# Minibinder design against a Paenibacillus DUF2726 domain-containing protein

Target, the DUF2726 domain-containing protein from Paenibacillus: MWTLLSELLNQDDKYNNLIFTTQVYLKNLLNNTAKLNDEELSYVKHNSSVDFVIYYKLNKQPLLVIEVDGFSYHENNVQQSRRDVLKNGILKKYDLPLLRLATTGSNEEEKIKNELDKVLMGG

Starting binder: QSARRRLSERELDRIHDAHEAAMEALLQSYFDADDATSDPAEKRRLYRDYSRRGFAILEEYLRRKAA

The predicted pose of the binder on its target:
Amino acid sequence: MWTLLSELLNQDDKYNNLIFTTQVYLKNLLNNTAKLNDEELSYVKHNSSVDFVIYYKLNKQPLLVIEVDGFSYHENNVQQSRRDVLKNGILKKYDLPLLRLATTGSNEEEKIKNELDKVLMGG
Amino acid sequence: QSARRRLSERELDRIHDAHEAAMEALLQSYFDADDATSDPAEKRRLYRDYSRRGFAILEEYLRRKAA
Repeated sequence: MWTLLSELLNQDDKYNNLIFTTQVYLKNLLNNTAKLNDEELSYVKHNSSVDFVIYYKLNKQPLLVIEVDGFSYHENNVQQSRRDVLKNGILKKYDLPLLRLATTGSNEEEKIKNELDKVLMGG
Repeated sequence: QSARRRLSERELDRIHDAHEAAMEALLQSYFDADDATSDPAEKRRLYRDYSRRGFAILEEYLRRKAA
């Protein structure tokens, strides 16, 4: 995934103002905790993280969160499903678009480009 | 056997904290260098260097979590 993102952001001039990082604590993506209810606040304090974040370089604003599912052990757990719901809800409250990818392949590049283009046009 | 395979919560937190600190330092260094130039070729070189160093930080993180 890293290599894919690195090449994708480098090969197209419309992504020149973007940079990405990895394994970001969810709490570090939030300007404040004012929108969080008690359950969400507890979840954020538990050091939950997201796999990749794409930022706009100029203001360091997070633009797109990418989660890579389907290769870890948590897809069969009720607790993990609940944590995924909390993570998704928190990202939505803070207007952070989320793209979930299940596996590697050429389809991932197309999905990432489509989501980036949406975010750059709409936002 | 399960206990042996599990990293303690403290170990996982320390591994993740080290990753966050290294990525934050790398990102800040990139922003400082990128702000210091207006040459497009130099900006591309800085991005590629950031990407190489960032990948090394990720690989170390993944290696530690797999240990």

None of these binders has been made or tested, and every structure and binding effect is a computed prediction.

## 1. D13S + D34W + R44N + Y61I

Binder Y61 packs against target Q23 and hydrogen-bonds to it. The other contacts are faint: D13 with target Y25 and N47, D34 with target K57, and R44 with target N10.

The design is predicted to bind worse than the starting binder, which remains the parent. It has no reliable pose, so the loss cannot be traced to any one mutation.

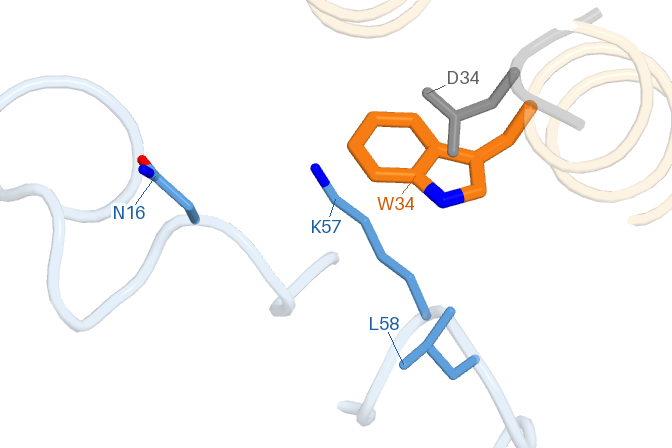
D34W near target N16, K57 and L58, with the old side chain in gray, the new one in orange and target residues in blue. Here and below, any dashes link polar atoms that lie close in one sampled model; the description keeps to bonds found in a majority of the models.

## 2. E20N + F55H

On the binder's first helix, E20 lies against target Y25 and hydrogen-bonds to target N28. On the second, F55 rests on target W2.

Predicted binding is improved, and this design becomes the parent. N20 keeps the Y25 contact and now bonds to the backbone of target Q23, while H55 stays on W2. A short, neutral amide may suit this loop better than a long carboxylate, though the histidine could also contribute.

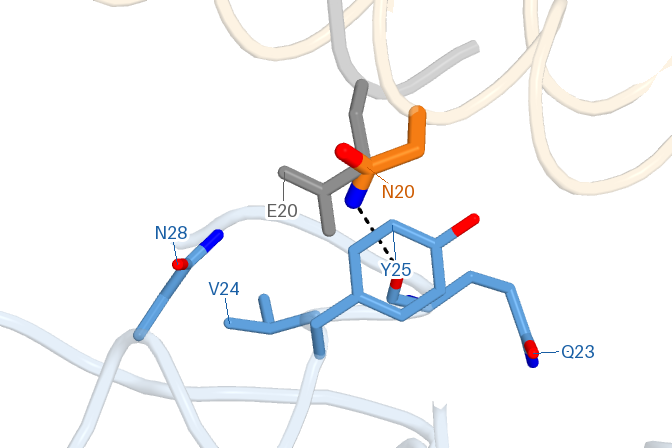
E20N with target Q23, V24, Y25 and N28.

## 3. M23Y + Y30V + S51L + H55V

Binder M23 and H55 pack against target W2, and S51 hydrogen-bonds to target W2 and S6. Y30 lies on target I19 and K57, with a hydrogen bond to the lysine.

This is expected to be a much weaker binder, and the parent stays. No pose can be trusted. Changing three neighbors of W2 while shortening residue 30 may disturb too much at once.

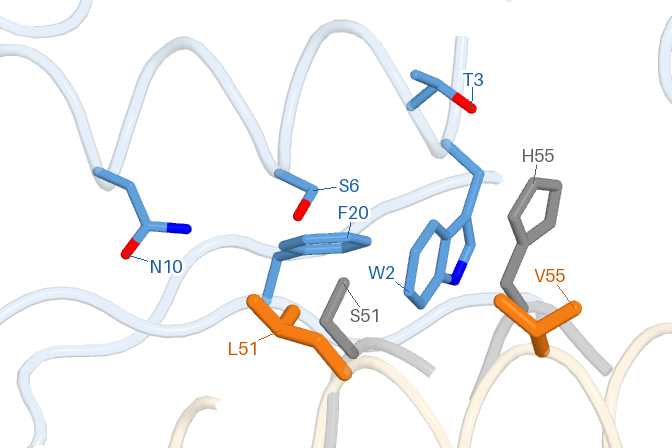
S51L and H55V with target W2, T3, S6, N10 and F20.

## 4. Y61S + L62M

Toward the end of the second helix, binder Y61 packs against target Q23 and L62 grazes target F71.

Predicted binding is essentially unchanged, and the parent is kept. Neither new residue makes a lasting contact, although binder M23 picks up target T21. The Y61 ring therefore seems dispensable here.

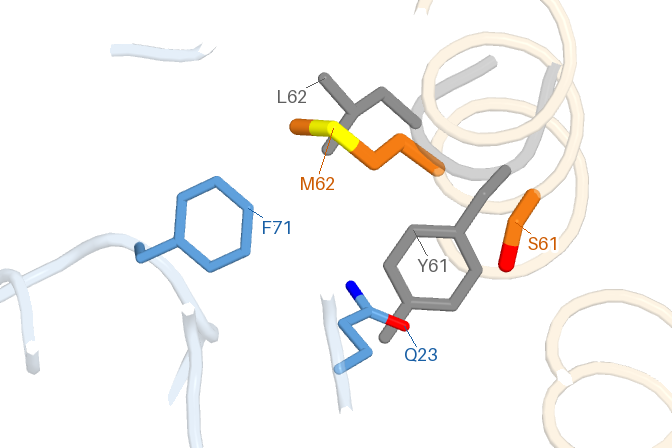
Y61S and L62M with target Q23 and F71.

## 5. M23F + L27G

One turn apart on the first helix, binder M23 contacts target W2 and L27 contacts target I19.

The design is inferior by the score and is dropped. F23 reaches target W2 and T21, but G27 makes no consistent contact, and binder Y47 loses its bond to the backbone of target S6. Glycine removes a hydrophobic side chain and tends to destabilize helices, so it is a plausible cause, as is the bulkier residue 23.

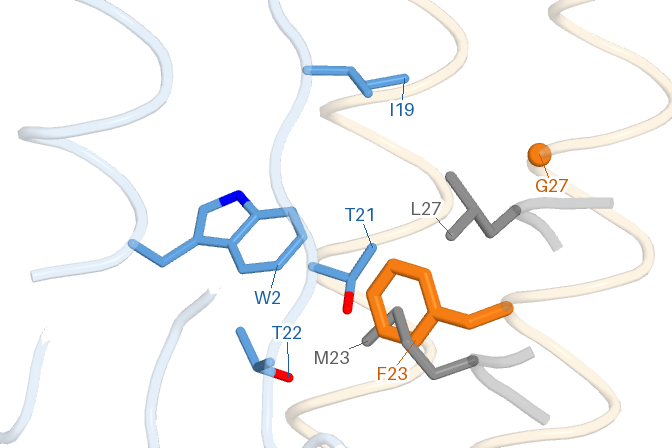
M23F and L27G with target W2, I19, T21 and T22.

## 6. M23F + K65V

Binder M23 sits against target W2, while K65 only brushes the target loop of F71, S72 and Y73.

Predicted binding is reduced, so the parent is unchanged. F23 again touches W2 and T21, and V65 just reaches Y73. Binder Y47 loses both the S6 backbone bond and its packing on target I19. Designs 5 and 6 share M23F and the lost bond, which suggests that a rigid ring shifts the fit where flexible methionine adapts, although M23F is never tried alone.

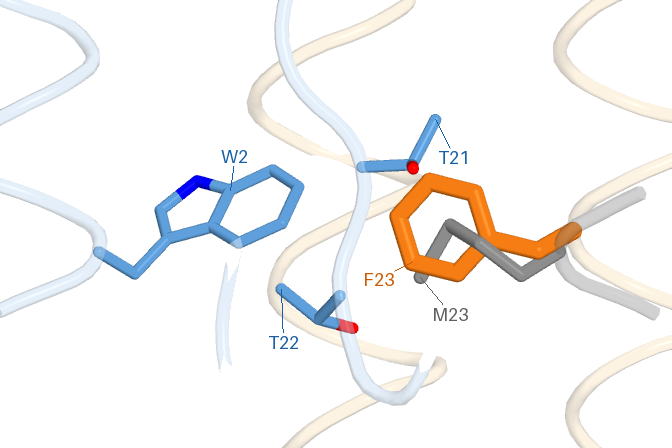
M23F with target W2, T21 and T22.

## 7. H16A + R44M

Binder H16 packs against target Q23 and Y25 and hydrogen-bonds to the latter. R44 has no persistent partner on the target.

The design is predicted to bind about as well as the parent, which is retained. A16 keeps only a faint contact with Y25, and M44 makes a similarly light one with target N10. The histidine's contacts apparently add little in this parent, unless M44 offsets their loss.

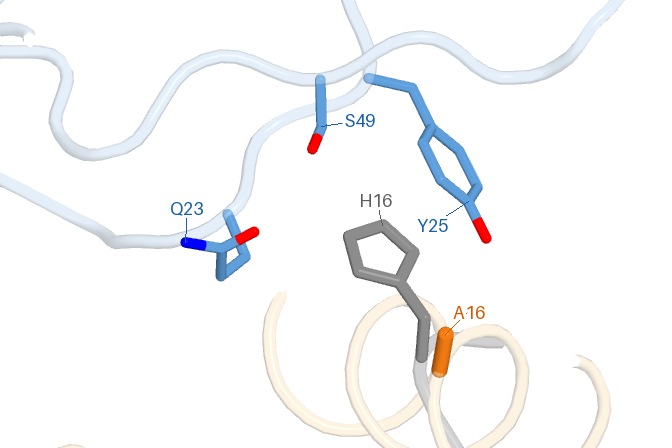
H16A with target Q23, Y25 and S49.

## 8. N20Y + Y50A + H55A + L62I

Binder N20 bonds to the backbone of target Q23 and lies against target Y25. Y50 packs on target W2 and I19 and bonds to the backbone of target F20. H55 also touches W2, and L62 skims target F71.

Predicted binding is greatly reduced, and the design is discarded. With no dependable pose, any explanation is tentative. The mutations remove two side chains that bond to the target backbone and strip two rings from around W2.

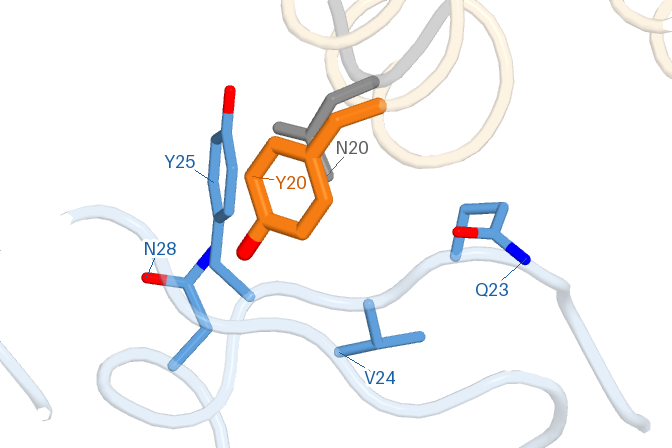
N20Y laid onto the parent's pose, with target Q23, V24, Y25 and N28.

## 9. E9Q + S51F

Binder E9 makes no stable contact with the target. S51 hydrogen-bonds to target W2 and S6 through its side chain, and to W2 through its backbone.

The design is expected to be a stronger binder and takes over as the parent. F51 keeps the backbone bond and packs against target S6, L9, I19 and F20, while Q9 stays unengaged. Binder Y47 trades its S6 and I19 contacts for a bond to the backbone of target L18. The likeliest explanation is that the ring fills a largely hydrophobic space between target helix and strand that serine leaves open.

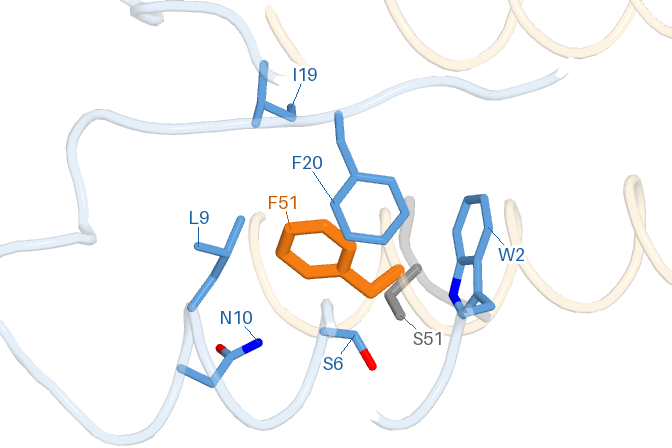
S51F with target W2, S6, L9, N10, I19 and F20.

## 10. M23Y + Y30H + F51H + Y61D

Binder M23 touches target W2 and T21, Y30 engages target I19 and K57, and Y61 lies on target Q23. F51 sits among target S6, L9, I19 and F20.

This design is predicted to bind far worse, and the parent stands. Its pose is too uncertain to read contacts from. A polar histidine may fit poorly in the site of F51, but the design also shares M23Y and the loss of Y30 with design 3.

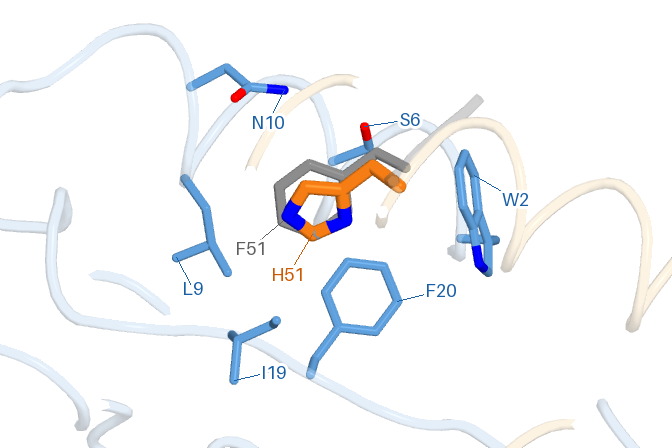
F51H with target W2, S6, L9, N10, I19 and F20.

## 11. D34F + Y47Q + L58H + K65R

Binder D34 makes only a glancing contact with target K57. Y47 packs against target N10 and bonds to the backbone of target Y15 and L18. L58 rests on target W2 and T22, and K65 has no lasting contact.

Predicted binding is improved, and all four mutations are carried forward. F34 packs against target K57 and L58, and Q47 hydrogen-bonds to target N10 and K57 while lying on target I19. H58 adds target F71 to the leucine's contacts, and R65 bonds to the F71 backbone. Binder H16 also shifts toward target S49 and Y73. The gain may come from extending the interface at both ends, but no single mutation can be credited.

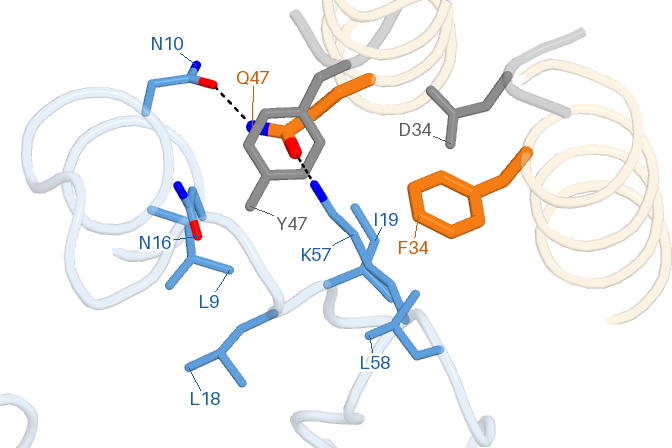
Y47Q and D34F with target L9, N10, N16, L18, I19, K57 and L58.

## 12. F31L + R65K

Binder F31 packs against target I19, Y55 and K60, and R65 hydrogen-bonds to the backbone of target F71.

The result is expected to be a weaker binder and is not kept. L31 touches only target K57, and K65 makes no regular contact. Binder N20 loses its hold on target Q23, and H16 moves from target Y73 toward Y25. Both changes are conservative, yet leucine may cover too little surface and lysine may be less able than arginine to hold the backbone bond.

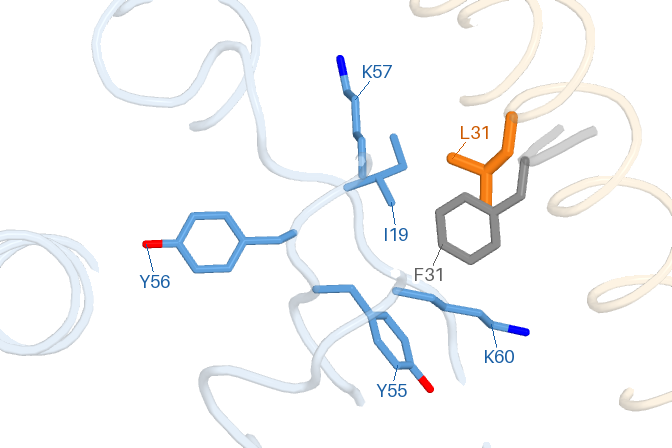
F31L with target I19, Y55, Y56, K57 and K60.

## 13. Q9R + Y50D

Binder Q9 lightly touches target Y73, H74 and E75. Y50 lies on target I19 and hydrogen-bonds to target T21 and the backbone of F20.

Predicted binding falls sharply, leaving the parent in place. R9 has no consistent contact, and D50 scarcely reaches I19 and F20. Binder H16 and L62 also lose their packing on target Y73 and F71, respectively. Y50D is the more likely cause: aspartate appears too short to bond to the strand, and it puts a charge beside a hydrophobic patch.

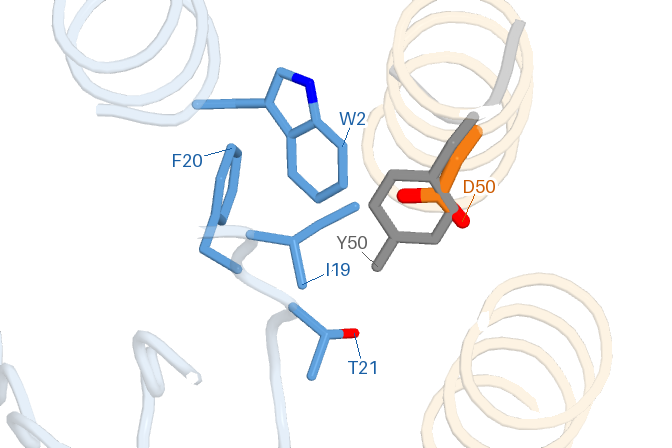
Y50D with target W2, I19, F20 and T21.

## 14. R5E + I15L + D17E + K43Q

Binder D17 hydrogen-bonds to target Y25. R5, I15 and K43 have no sustained contact with the target.

The design is predicted to bind better and becomes the parent. E17 only grazes target Y25 and N47, and the other new residues stay off the interface. Binder Y50 gains packing on target W2, while Y61 loses most of its contact with target Q23. These contacts do not clearly explain the gain, which may reflect helix stability or the lower net charge.

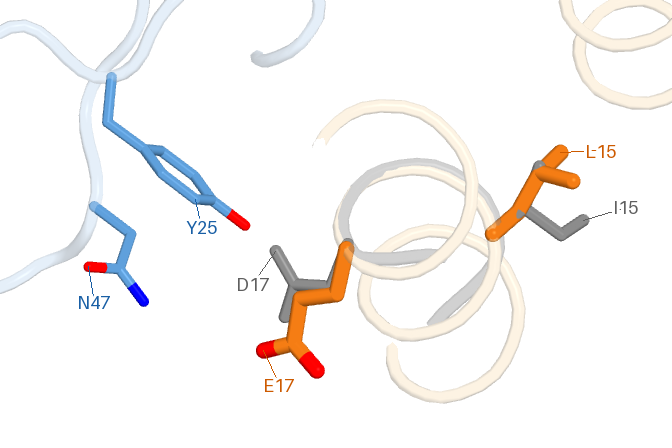
D17E and I15L with target Y25 and N47.

## 15. Q47H + Y61Q

Binder Q47 hydrogen-bonds to target N10 and K57 and packs against target I19. Y61 is only loosely in touch with target Q23 and Y73.

A much weaker binder is expected, so the parent is kept. H47 retains just the N10 bond, and Q61 makes no stable contact. Binder Y50 loses target W2, F51 loses target L9, and H16 loses its bond to target S49. Since design 4 tolerates the loss of Y61, Q47H is the stronger suspect. Histidine may lack the reach and flexibility to bridge N10 and K57.

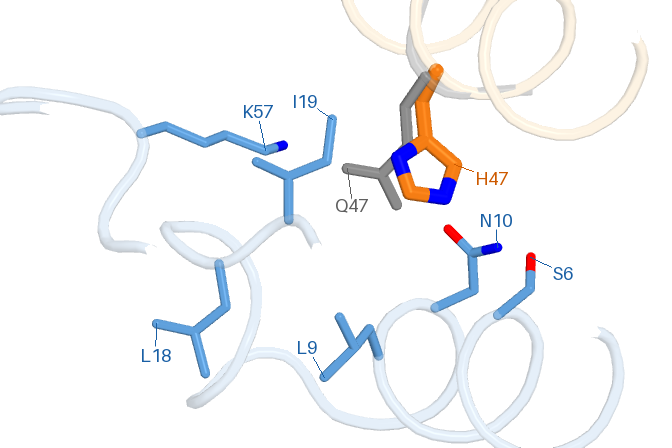
Q47H with target S6, L9, N10, L18, I19 and K57.

## 16. H16I + H55F

Binder H16 packs against target Q23 and Y73 and hydrogen-bonds to target S49. H55 lies against target W2.

Predicted binding is reduced, and the mutations are dropped. I16 makes no lasting contact, F55 still packs on W2, and binder R65 loses its bond to the backbone of target F71. Alanine at 16 is tolerated in design 7, so H16 may matter more in this parent, or branched isoleucine may fit poorly. H55F also reverses half of design 2 and could account for the loss.

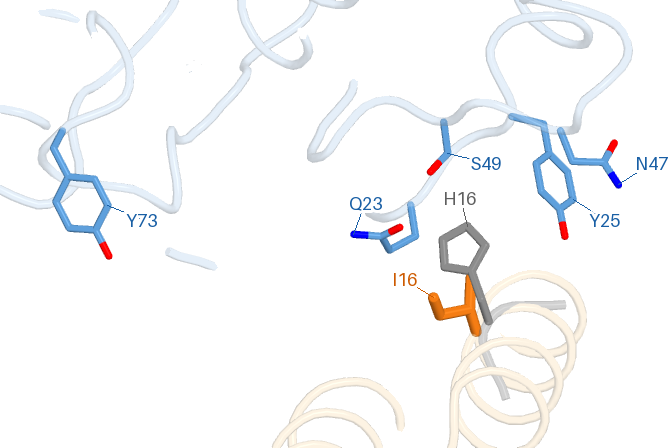
H16I with target Q23, Y25, N47, S49 and Y73.

## The best design and what the target wants

Design 14 is the best overall. It accumulates the mutations of designs 2, 9, 11 and 14, has a confidently modeled interface, and is predicted to bind far better than the starting binder.

Final binder: QSARERLSQRELDRLHEAHNAAMEALLQSYFDAFDATSDPAEQRRLQRDYFRRGHAIHEEYLRRRAA

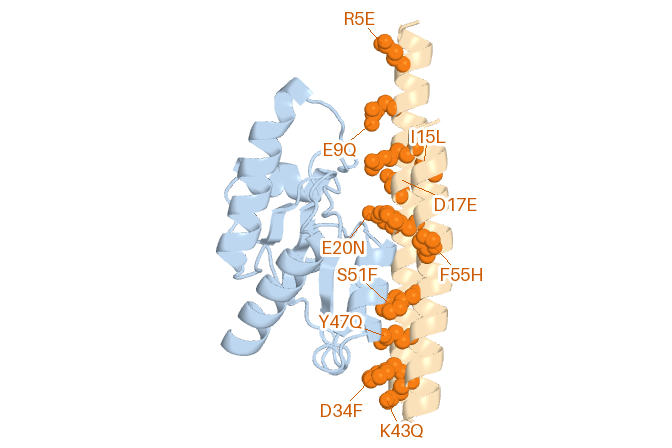
The final complex, with the target in pale blue, the binder in pale orange and side chains that differ from the start as orange spheres.

The predictions favor a hydrophobic center over target W2 and the strand from I19 to T22. Phenylalanine at binder position 51 fills the space beside target L9 and F20, and tyrosine at 50 combines packing with hydrogen bonds to the strand. Methionine at 23 and histidines at 55 and 58 surround W2. L27, Y30, F31 and F34 extend the packing toward the target's Y55 to K60 segment.

Around this center, the predictions favor polar side chains of the right length. Glutamine at 47 bridges target N10 and K57, asparagine at 20 reaches the Q23 backbone, and arginine at 65 reaches the F71 backbone. Histidine at 16 bonds to target S49, with less certain benefit. Position 61 appears less demanding.

The predictions argue against an aromatic ring at 23, glycine at 27, smaller residues at 30, 31 or 50, and histidine at 47 or 51. Each of these appears only alongside other mutations, so they are cautions rather than isolated effects.